The binder covered a mostly helical surface of an acyl carrier protein from Eubacteriales, where exposed aromatic and aliphatic side chains lie among many acidic ones.

Target sequence: MKHELTQEEILVEIKDILSEYVEITRPLTSADRLIDDLGLDSFLIVYFITEIEDCFEIDIPETDFIELVTVKDLCERIQLEIKKHSTY

Starting nanobody (VHH): ELQLVESGGGLVQAGGSLTVSCAASGFTSDGYGEGWSRQAPGKERELVAAIITGGRLIYADTVKGRFTISRDNAKNTLYLQMNSLKPEDTAMYYCAKVSKPKGKYKTYWGQGTQVTVSG

Co-folded model of the target and the binder:
């Protein structure tokens, strides 16, 4: 079920999780910045990413959290980590 | 009333050490988490360290190996031990706690404590 998720499928889950943190008044775009455009702060983004990890059953190294600036960055990282999990 | 009060900031020489504290009151012990962020002049507030769900510790790359976050549950106090301080660590340090009022996660911030590293 999760072995080859599209960005669109991932965005649906991201939006659902994000709604616990901020008000979503428009569709998300891949260019939206998690802090500057969507309204997370430097502390809440950590919680948001850990909830993403739980949802997709992946492990994103903490050293890489700062690299996840946009929705696109997050989606690409999720796809990469899902592929790693399904290898082997 | 929800309150976070930071203390322990000050002026320190490069290479020195400092501990900042954050006393919390009025928060429920629901385990959503807590941490430290900092803001240098002209820069955005950035995460320094956090204790999140399950006791997992997160550190910014710029402070790993030098800073240690810890908590004294009996005193409801959060600590940040800062060693090997550098001039670029100069910032206002803010304590943060997360709660979920009205079904959305929200960060509560203290007033901040200034740390100035000379060198």
């Amino acid at each position: 079920m999760k072995h080859e998720l599209t960005q669109e499928e991932i965005l649906v889950e991201i939006k659902d999780i994000l709604s616990e943190y901020v008000e979503i008044t428009r569709p998300l775009t891949s260019a939206d910045r998690l802090i500057d455009d969507l309204g997370l702060d430097s502390f809440l983004i950590v919680y948001f990413i850990t909830e993403i990890e739980d949802c997709f059953e992946i492990d994103i190294p903490e050293t890489d959290f700062i690299e996840l600036v946009t929705v696109k960055d997050l989606c690409e990282r999720i796809q990469l980590e899902i592929k790693k999990h399904s290898t082997y | 009333e929800l309150q976070l009060v930071e203390s322990g900031g000050g002026l320190v020489q490069a290479g020195g050490s400092l501990t900042v504290s954050c006393a919390a009151s009025g928060f429920t012990s629901d385990g959503y988490g807590e941490g430290w962020s900092r803001q240098a002049p002209g820069k955005e507030r950035e995460l320094v360290a956090a204790i999140i769900t399950g006791g997992r510790l997160i550190y910014a790359d710029t402070v790993k190996g030098r800073f240690t976050i810890s908590r004294d549950n009996a005193k409801n106090t959060l600590y940040l031990q800062m060693n090997s301080l550098k001039p670029e660590d100069t910032a206002m340090y803010y304590c943060a706690k997360v709660s979920k009022p009205k079904g959305k996660y929200k960060t509560y911030w203290g007033q901040g404590t200034q740390v100035t590293v000379s060198g």

Numbering is sequential along each chain, not by an antibody scheme. Initially, the nanobody's framework and CDR3 surrounded target Phe43, CDR3 also reached target Ser19 to Glu23, and CDR2 lay against target Tyr47, Thr50, Glu53 and Glu62. All structures and binding effects here are a prediction model's plausible guesses, not measurements.

## Candidate 1

Glu34→Leu + Lys106→Glu + Thr107→Asp altered CDR1 and CDR3. The first two residues had grazed target Phe43 and Leu44, respectively, while Thr107 hydrogen-bonded to target Asp41 and touched Phe43. The predicted loss was large, and no reliable pose emerged. Added carboxylates may have been repelled by the acidic surface, especially beside Asp41.

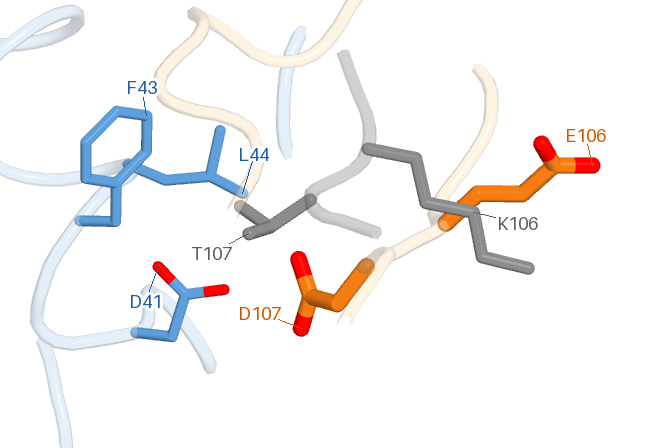
Thr107→Asp and Lys106→Glu overlaid on the earlier pose near target Asp41, Phe43 and Leu44, with old side chains gray, new ones orange and target residues blue. Here and below, any dashes link polar atoms that lie close in one sampled model; only those that persist from model to model count as bonds in the text.

## Candidate 2

Gly33→Ala + Ile52→Leu + Thr53→Lys changed CDR1 and CDR2. Gly33 had brushed target Phe43 and Tyr47, Ile52 rested on Tyr47 and Thr50, and Thr53 scarcely reached Tyr47. The set was expected to enhance affinity greatly and became the running best.

Ala33 packed against both target rings, Leu52 kept only Thr50, and Lys53 made no lasting contact. The new methyl may have filled a gap, and lysine may have complemented the target's charge, but no substitution was tested alone.

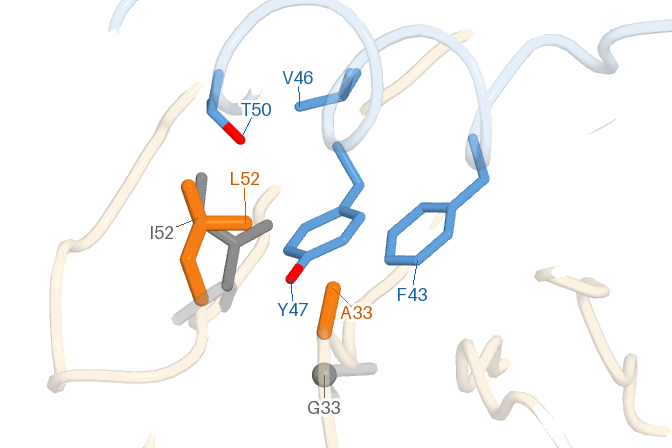
Ile52→Leu and Gly33→Ala with target Phe43, Val46, Tyr47 and Thr50.

## Candidate 3

Glu34→Ile + Tyr105→Arg replaced a marginal neighbour of target Phe43 and a CDR3 tyrosine that lay against target Glu20, Tyr21, Tyr47 and Glu51, hydrogen-bonding to the last. A predicted loss followed. Arg105 kept those neighbours and formed salt bridges with both glutamates, while binder Lys104 lost its bridge to target Glu23. Extra charge pairing perhaps could not replace the ring's fit, though Ile34 may also have contributed.

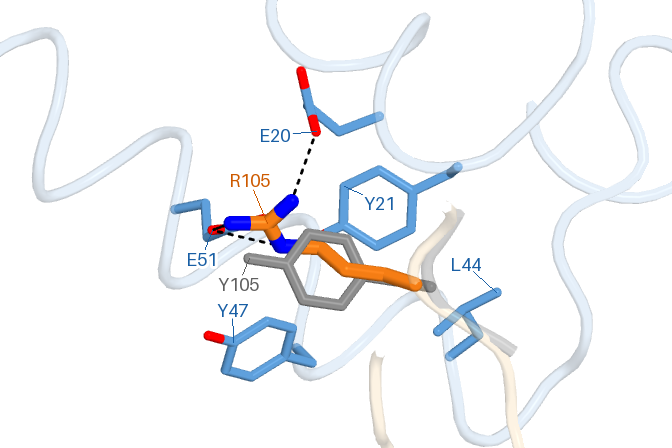
Tyr105→Arg among target Glu20, Tyr21, Tyr47 and Glu51.

## Candidate 4

In Tyr32→Phe + Gly35→Ser + Leu52→Asn, the old residues had met target Tyr47, Phe43 (faintly) and Thr50, respectively. This candidate was expected to reduce affinity sharply and could not be placed with confidence. Polar side chains at 35 and 52 may have suited this largely nonpolar patch poorly.

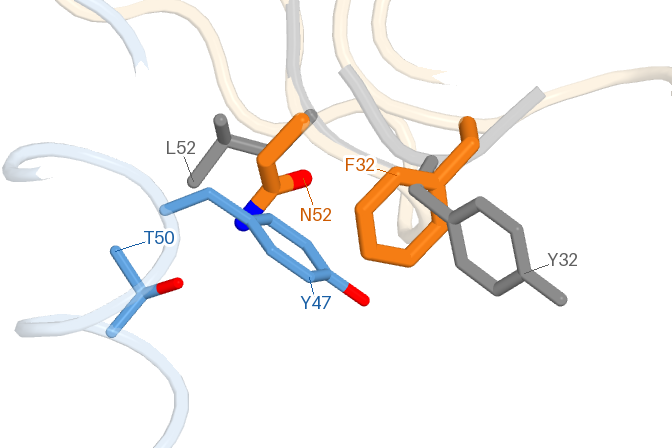
Leu52→Asn and Tyr32→Phe overlaid on the earlier pose beside target Tyr47 and Thr50.

## Candidate 5

Ala96→Gly + Tyr105→Gly + Lys106→Thr shortened three CDR3 side chains. Ala96 had touched target Phe43, Tyr105 spanned Glu20, Tyr21, Tyr47 and Glu51, and Lys106 grazed Leu44. The result was a large predicted loss, without a dependable pose. Two glycines probably removed packing and loosened the loop.

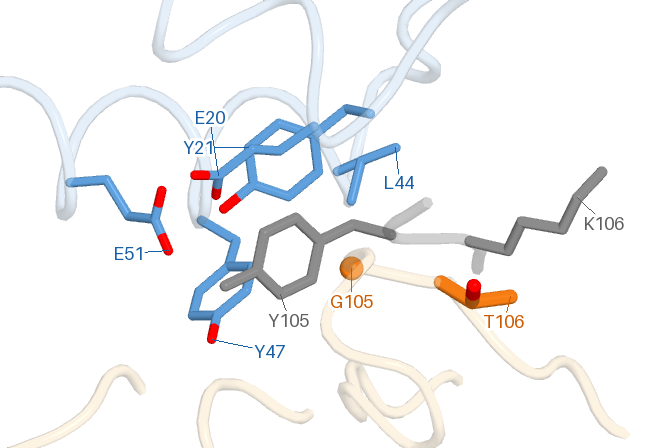
Tyr105→Gly and Lys106→Thr near target Glu20, Tyr21, Leu44 and Tyr47.

## Candidate 6

Glu34→Asp + Leu52→His + Arg56→Ser involved a faint contact with target Phe43, packing against Thr50, and CDR2's salt bridges to target Glu53 and Glu62. Predicted affinity fell steeply. Asp34 and His52 reached target Tyr47, but both bridges vanished, as did packing contacts from binder Tyr32, Ala33 and Ile58. Losing the arginine plausibly unseated this side of the interface.

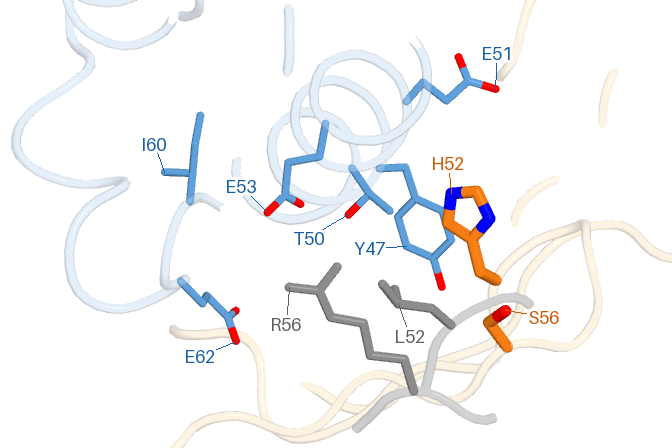
Leu52→His and Arg56→Ser with target Tyr47, Thr50, Glu53 and Glu62.

## Candidate 7

Ile58→Gln + Ala96→Ile changed residues resting on target Glu62 and Phe43, respectively. A large loss was predicted. Both replacements kept their partners, but framework Trp109 came off Phe43, suggesting that the bulkier Ile96 crowded it.

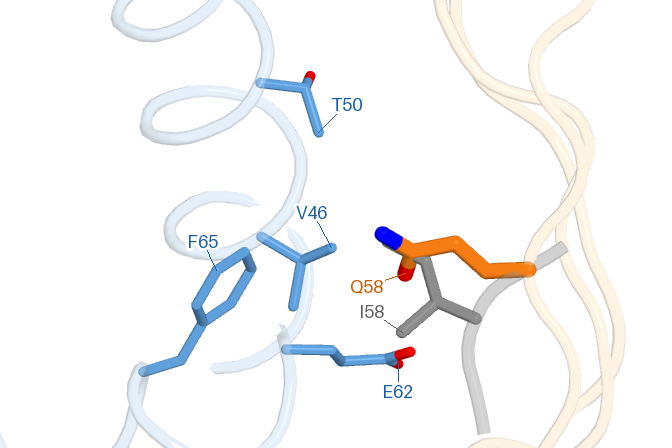
Ile58→Gln near target Val46, Thr50, Glu62 and Phe65.

## Candidate 8

Before Gly35→Thr + Arg56→Tyr, the glycine had skimmed target Phe43 and the arginine paired with Glu53 and Glu62. The substitutions were expected to reduce affinity greatly, and the pose was uncertain. Neutral tyrosine cannot form those salt bridges, a likely cost, and threonine may have lacked room.

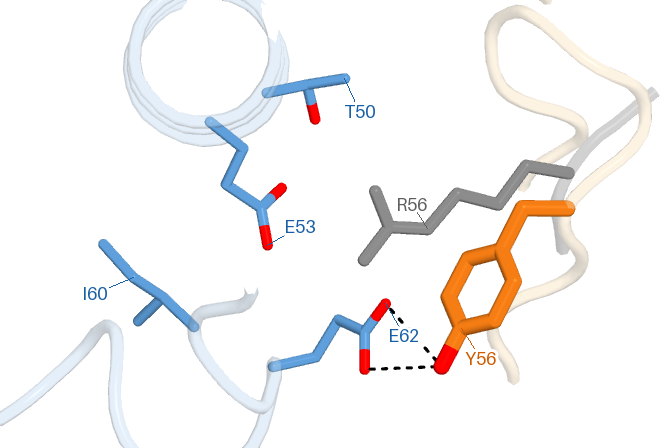
Arg56→Tyr beside target Thr50, Glu53, Ile60 and Glu62.

## Candidate 9

Arg56→Tyr + Thr107→Tyr replaced the partner of target Glu53 and Glu62 and that of Asp41 and Phe43. The predicted loss was large, with no trustworthy pose. Besides the missing positive charge, a ring at 107 may have been too big.

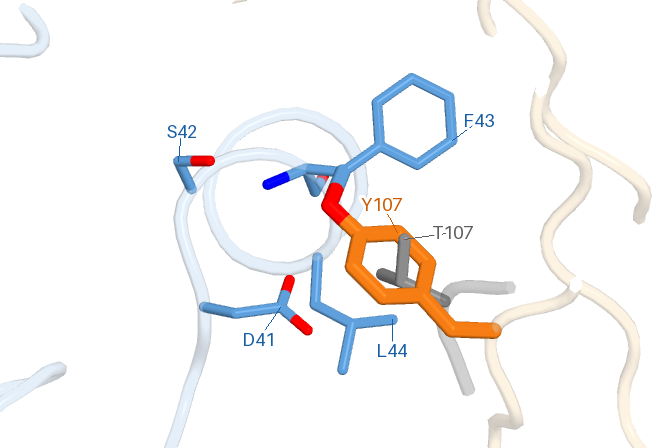
Thr107→Tyr with target Asp41, Ser42, Phe43 and Leu44.

## Candidate 10

Tyr32→Met + Val98→Ile + Lys100→Arg exchanged a CDR1 contact with target Tyr47, CDR3 packing against Phe43 and Leu44, and a salt bridge to Glu20. Predicted affinity was essentially unchanged, so the running best stayed. All these contacts survived, and Ile98 added target Tyr47. The positions apparently tolerated replacements preserving hydrophobic packing or charge.

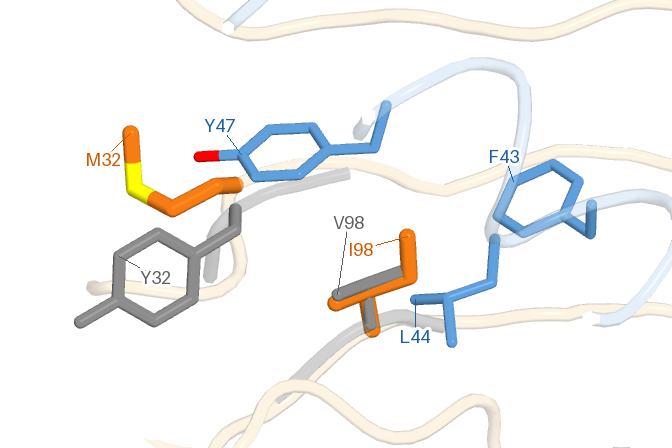
Val98→Ile and Tyr32→Met against target Phe43, Leu44 and Tyr47.

## Candidate 11

Ala96→Met + Lys104→Asn altered a neighbour of target Phe43 and a CDR3 lysine that bonded to the target's Ser19 backbone, touched Glu20 and paired with Glu23. This was expected to reduce affinity. Asn104 made hydrogen bonds to the target backbone but no salt bridge, and binder Trp109 again left Phe43. Either change could explain the loss.

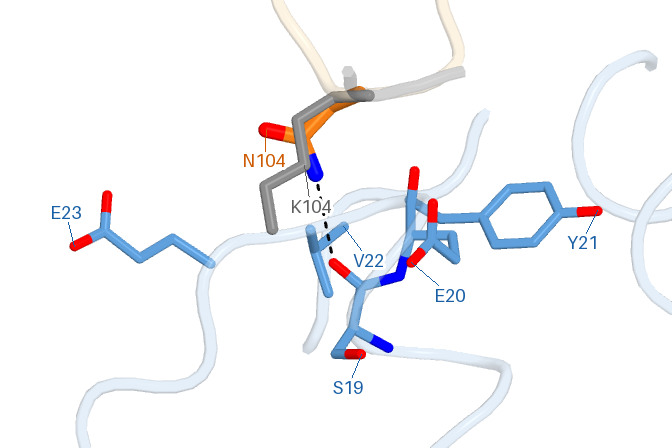
Lys104→Asn along target Ser19 to Glu23.

## Candidate 12

Lys100→Asn + Thr107→His replaced CDR3's salt bridge partner for target Glu20 and its hydrogen bond partner for Asp41. A large predicted loss resulted, and the binder could not be reliably positioned. Lost charge at 100 and added bulk at 107 were both plausible causes.

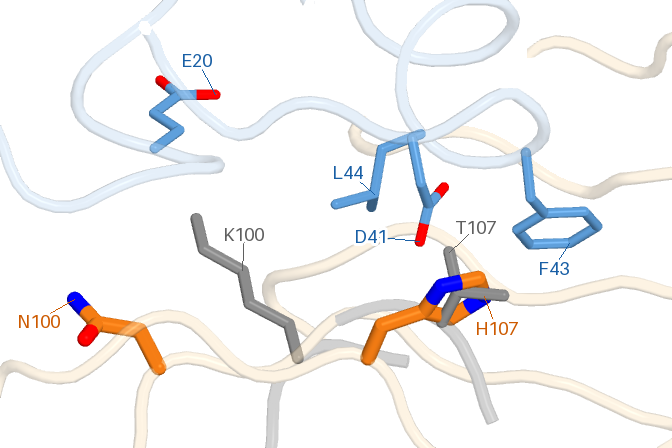
Thr107→His and Lys100→Asn with target Glu20, Asp41 and Phe43.

## Candidate 13

Ala96→Val + Lys104→Asn + Tyr105→Trp changed residues whose target partners included Phe43, Glu23 and Glu51, respectively. Affinity was expected to drop sharply. Val96 still met Phe43, but Asn104 only brushed the target, and Trp105 lost Glu51 while adding a hydrogen bond to target Glu20. The larger ring may have shifted the loop tip.

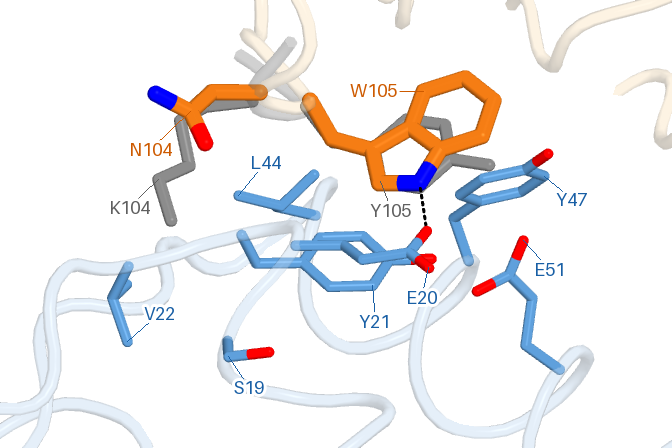
Tyr105→Trp and Lys104→Asn near target Ser19, Glu20, Tyr47 and Glu51.

## Candidate 14

With Tyr32→Phe + Ala96→Tyr + Lys100→Glu, the contacts involved were to target Tyr47, Phe43 and Glu20, in that order. The loss predicted was large, and no convincing pose remained. Glu100 probably repelled its predecessor's salt bridge partner, and Tyr96 may have crowded Phe43.

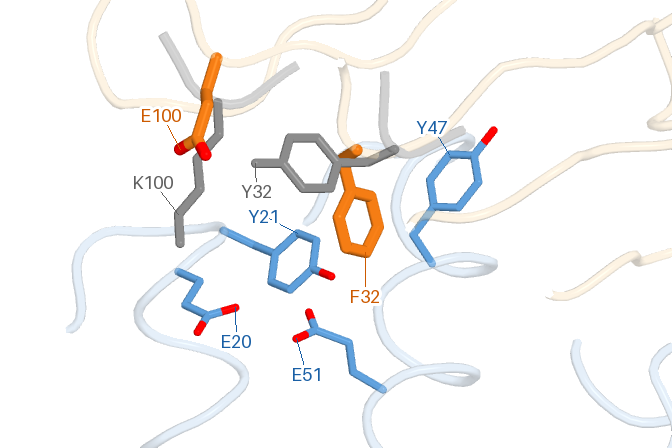
Tyr32→Phe and Lys100→Glu with target Glu20, Tyr21, Tyr47 and Glu51.

## Candidate 15

Ser99→Leu + Thr107→Ser changed a CDR3 residue without stable target contact and the threonine beside target Asp41 and Phe43. The pair gave a predicted gain and joined the running best.

Ser107 kept the Asp41 hydrogen bond but no longer packed against Phe43, while binder Trp109 gained packing against Asp41. The smaller serine may have let the tryptophan settle closer. Leu99 found no lasting partner, so contacts cannot explain any contribution it made.

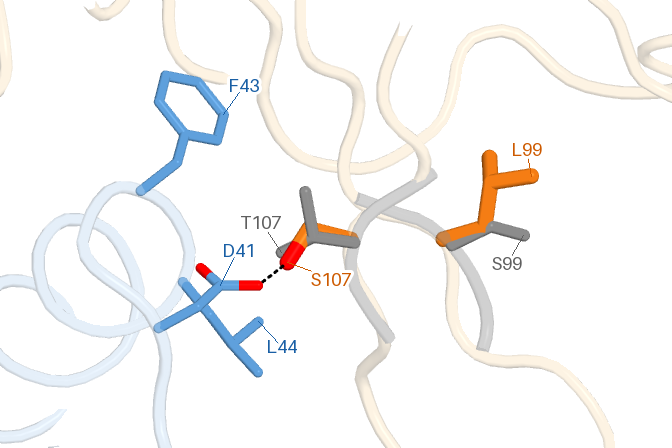
Thr107→Ser and Ser99→Leu with target Asp41, Phe43 and Leu44.

## Candidate 16

Lys104→Leu + Tyr105→Leu replaced the lysine bonded to target Ser19 and Glu23 and the tyrosine bonded to Glu51. They were expected to reduce affinity. Both leucines touched target Tyr21, and the backbone hydrogen bond from 105 to Glu20 persisted, but the side-chain bonds disappeared. Nonpolar packing seemingly could not compensate.

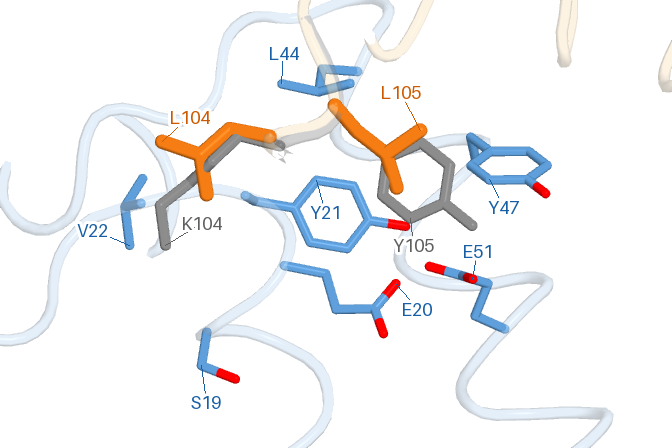
Tyr105→Leu and Lys104→Leu near target Ser19, Glu20, Tyr21 and Glu51.

## The resulting design

Candidate 15 was the best overall, carrying Gly33→Ala + Ile52→Leu + Thr53→Lys + Ser99→Leu + Thr107→Ser. It showed a large predicted gain over the start, with moderate confidence in the modelled interface.

Final sequence: ELQLVESGGGLVQAGGSLTVSCAASGFTSDGYAEGWSRQAPGKERELVAAILKGGRLIYADTVKGRFTISRDNAKNTLYLQMNSLKPEDTAMYYCAKVLKPKGKYKSYWGQGTQVTVSG

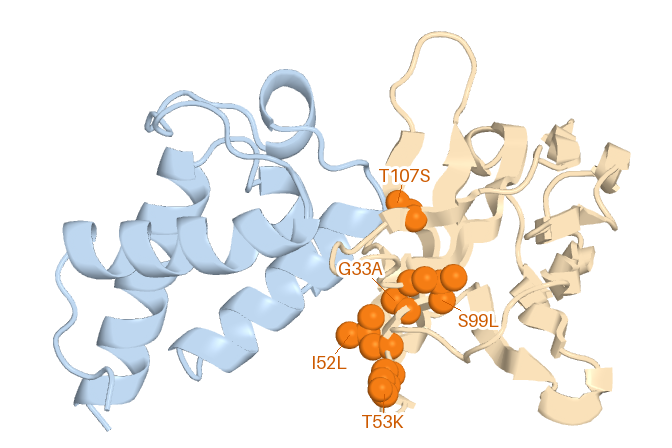
The final complex, with the target pale blue, the binder pale orange and side chains differing from the start as orange spheres.

## What the target wants

Because substitutions always came in groups, preferences at single positions remain inferences. The predictions favored close hydrophobic packing around target Phe43, supplied by binder Ala33, Leu47, Ala50, Ala96, Val98 and Trp109, with binder Leu52 against target Thr50. They also favored positive side chains facing the acidic rim: Arg56 for target Glu53 and Glu62, lysine or arginine at 100 for Glu20, and Lys104 for Glu23. Tyrosine at 105 combined packing with a hydrogen bond to target Glu51, and a small hydroxyl side chain at 107 suited target Asp41.

Every candidate replacing binder Glu34, Gly35, Ala96 or Tyr105 brought a predicted loss. The predictions also argued against polar residues at 52, bulk or negative charge at 107, and giving up the positive charge at 56, 100 or 104.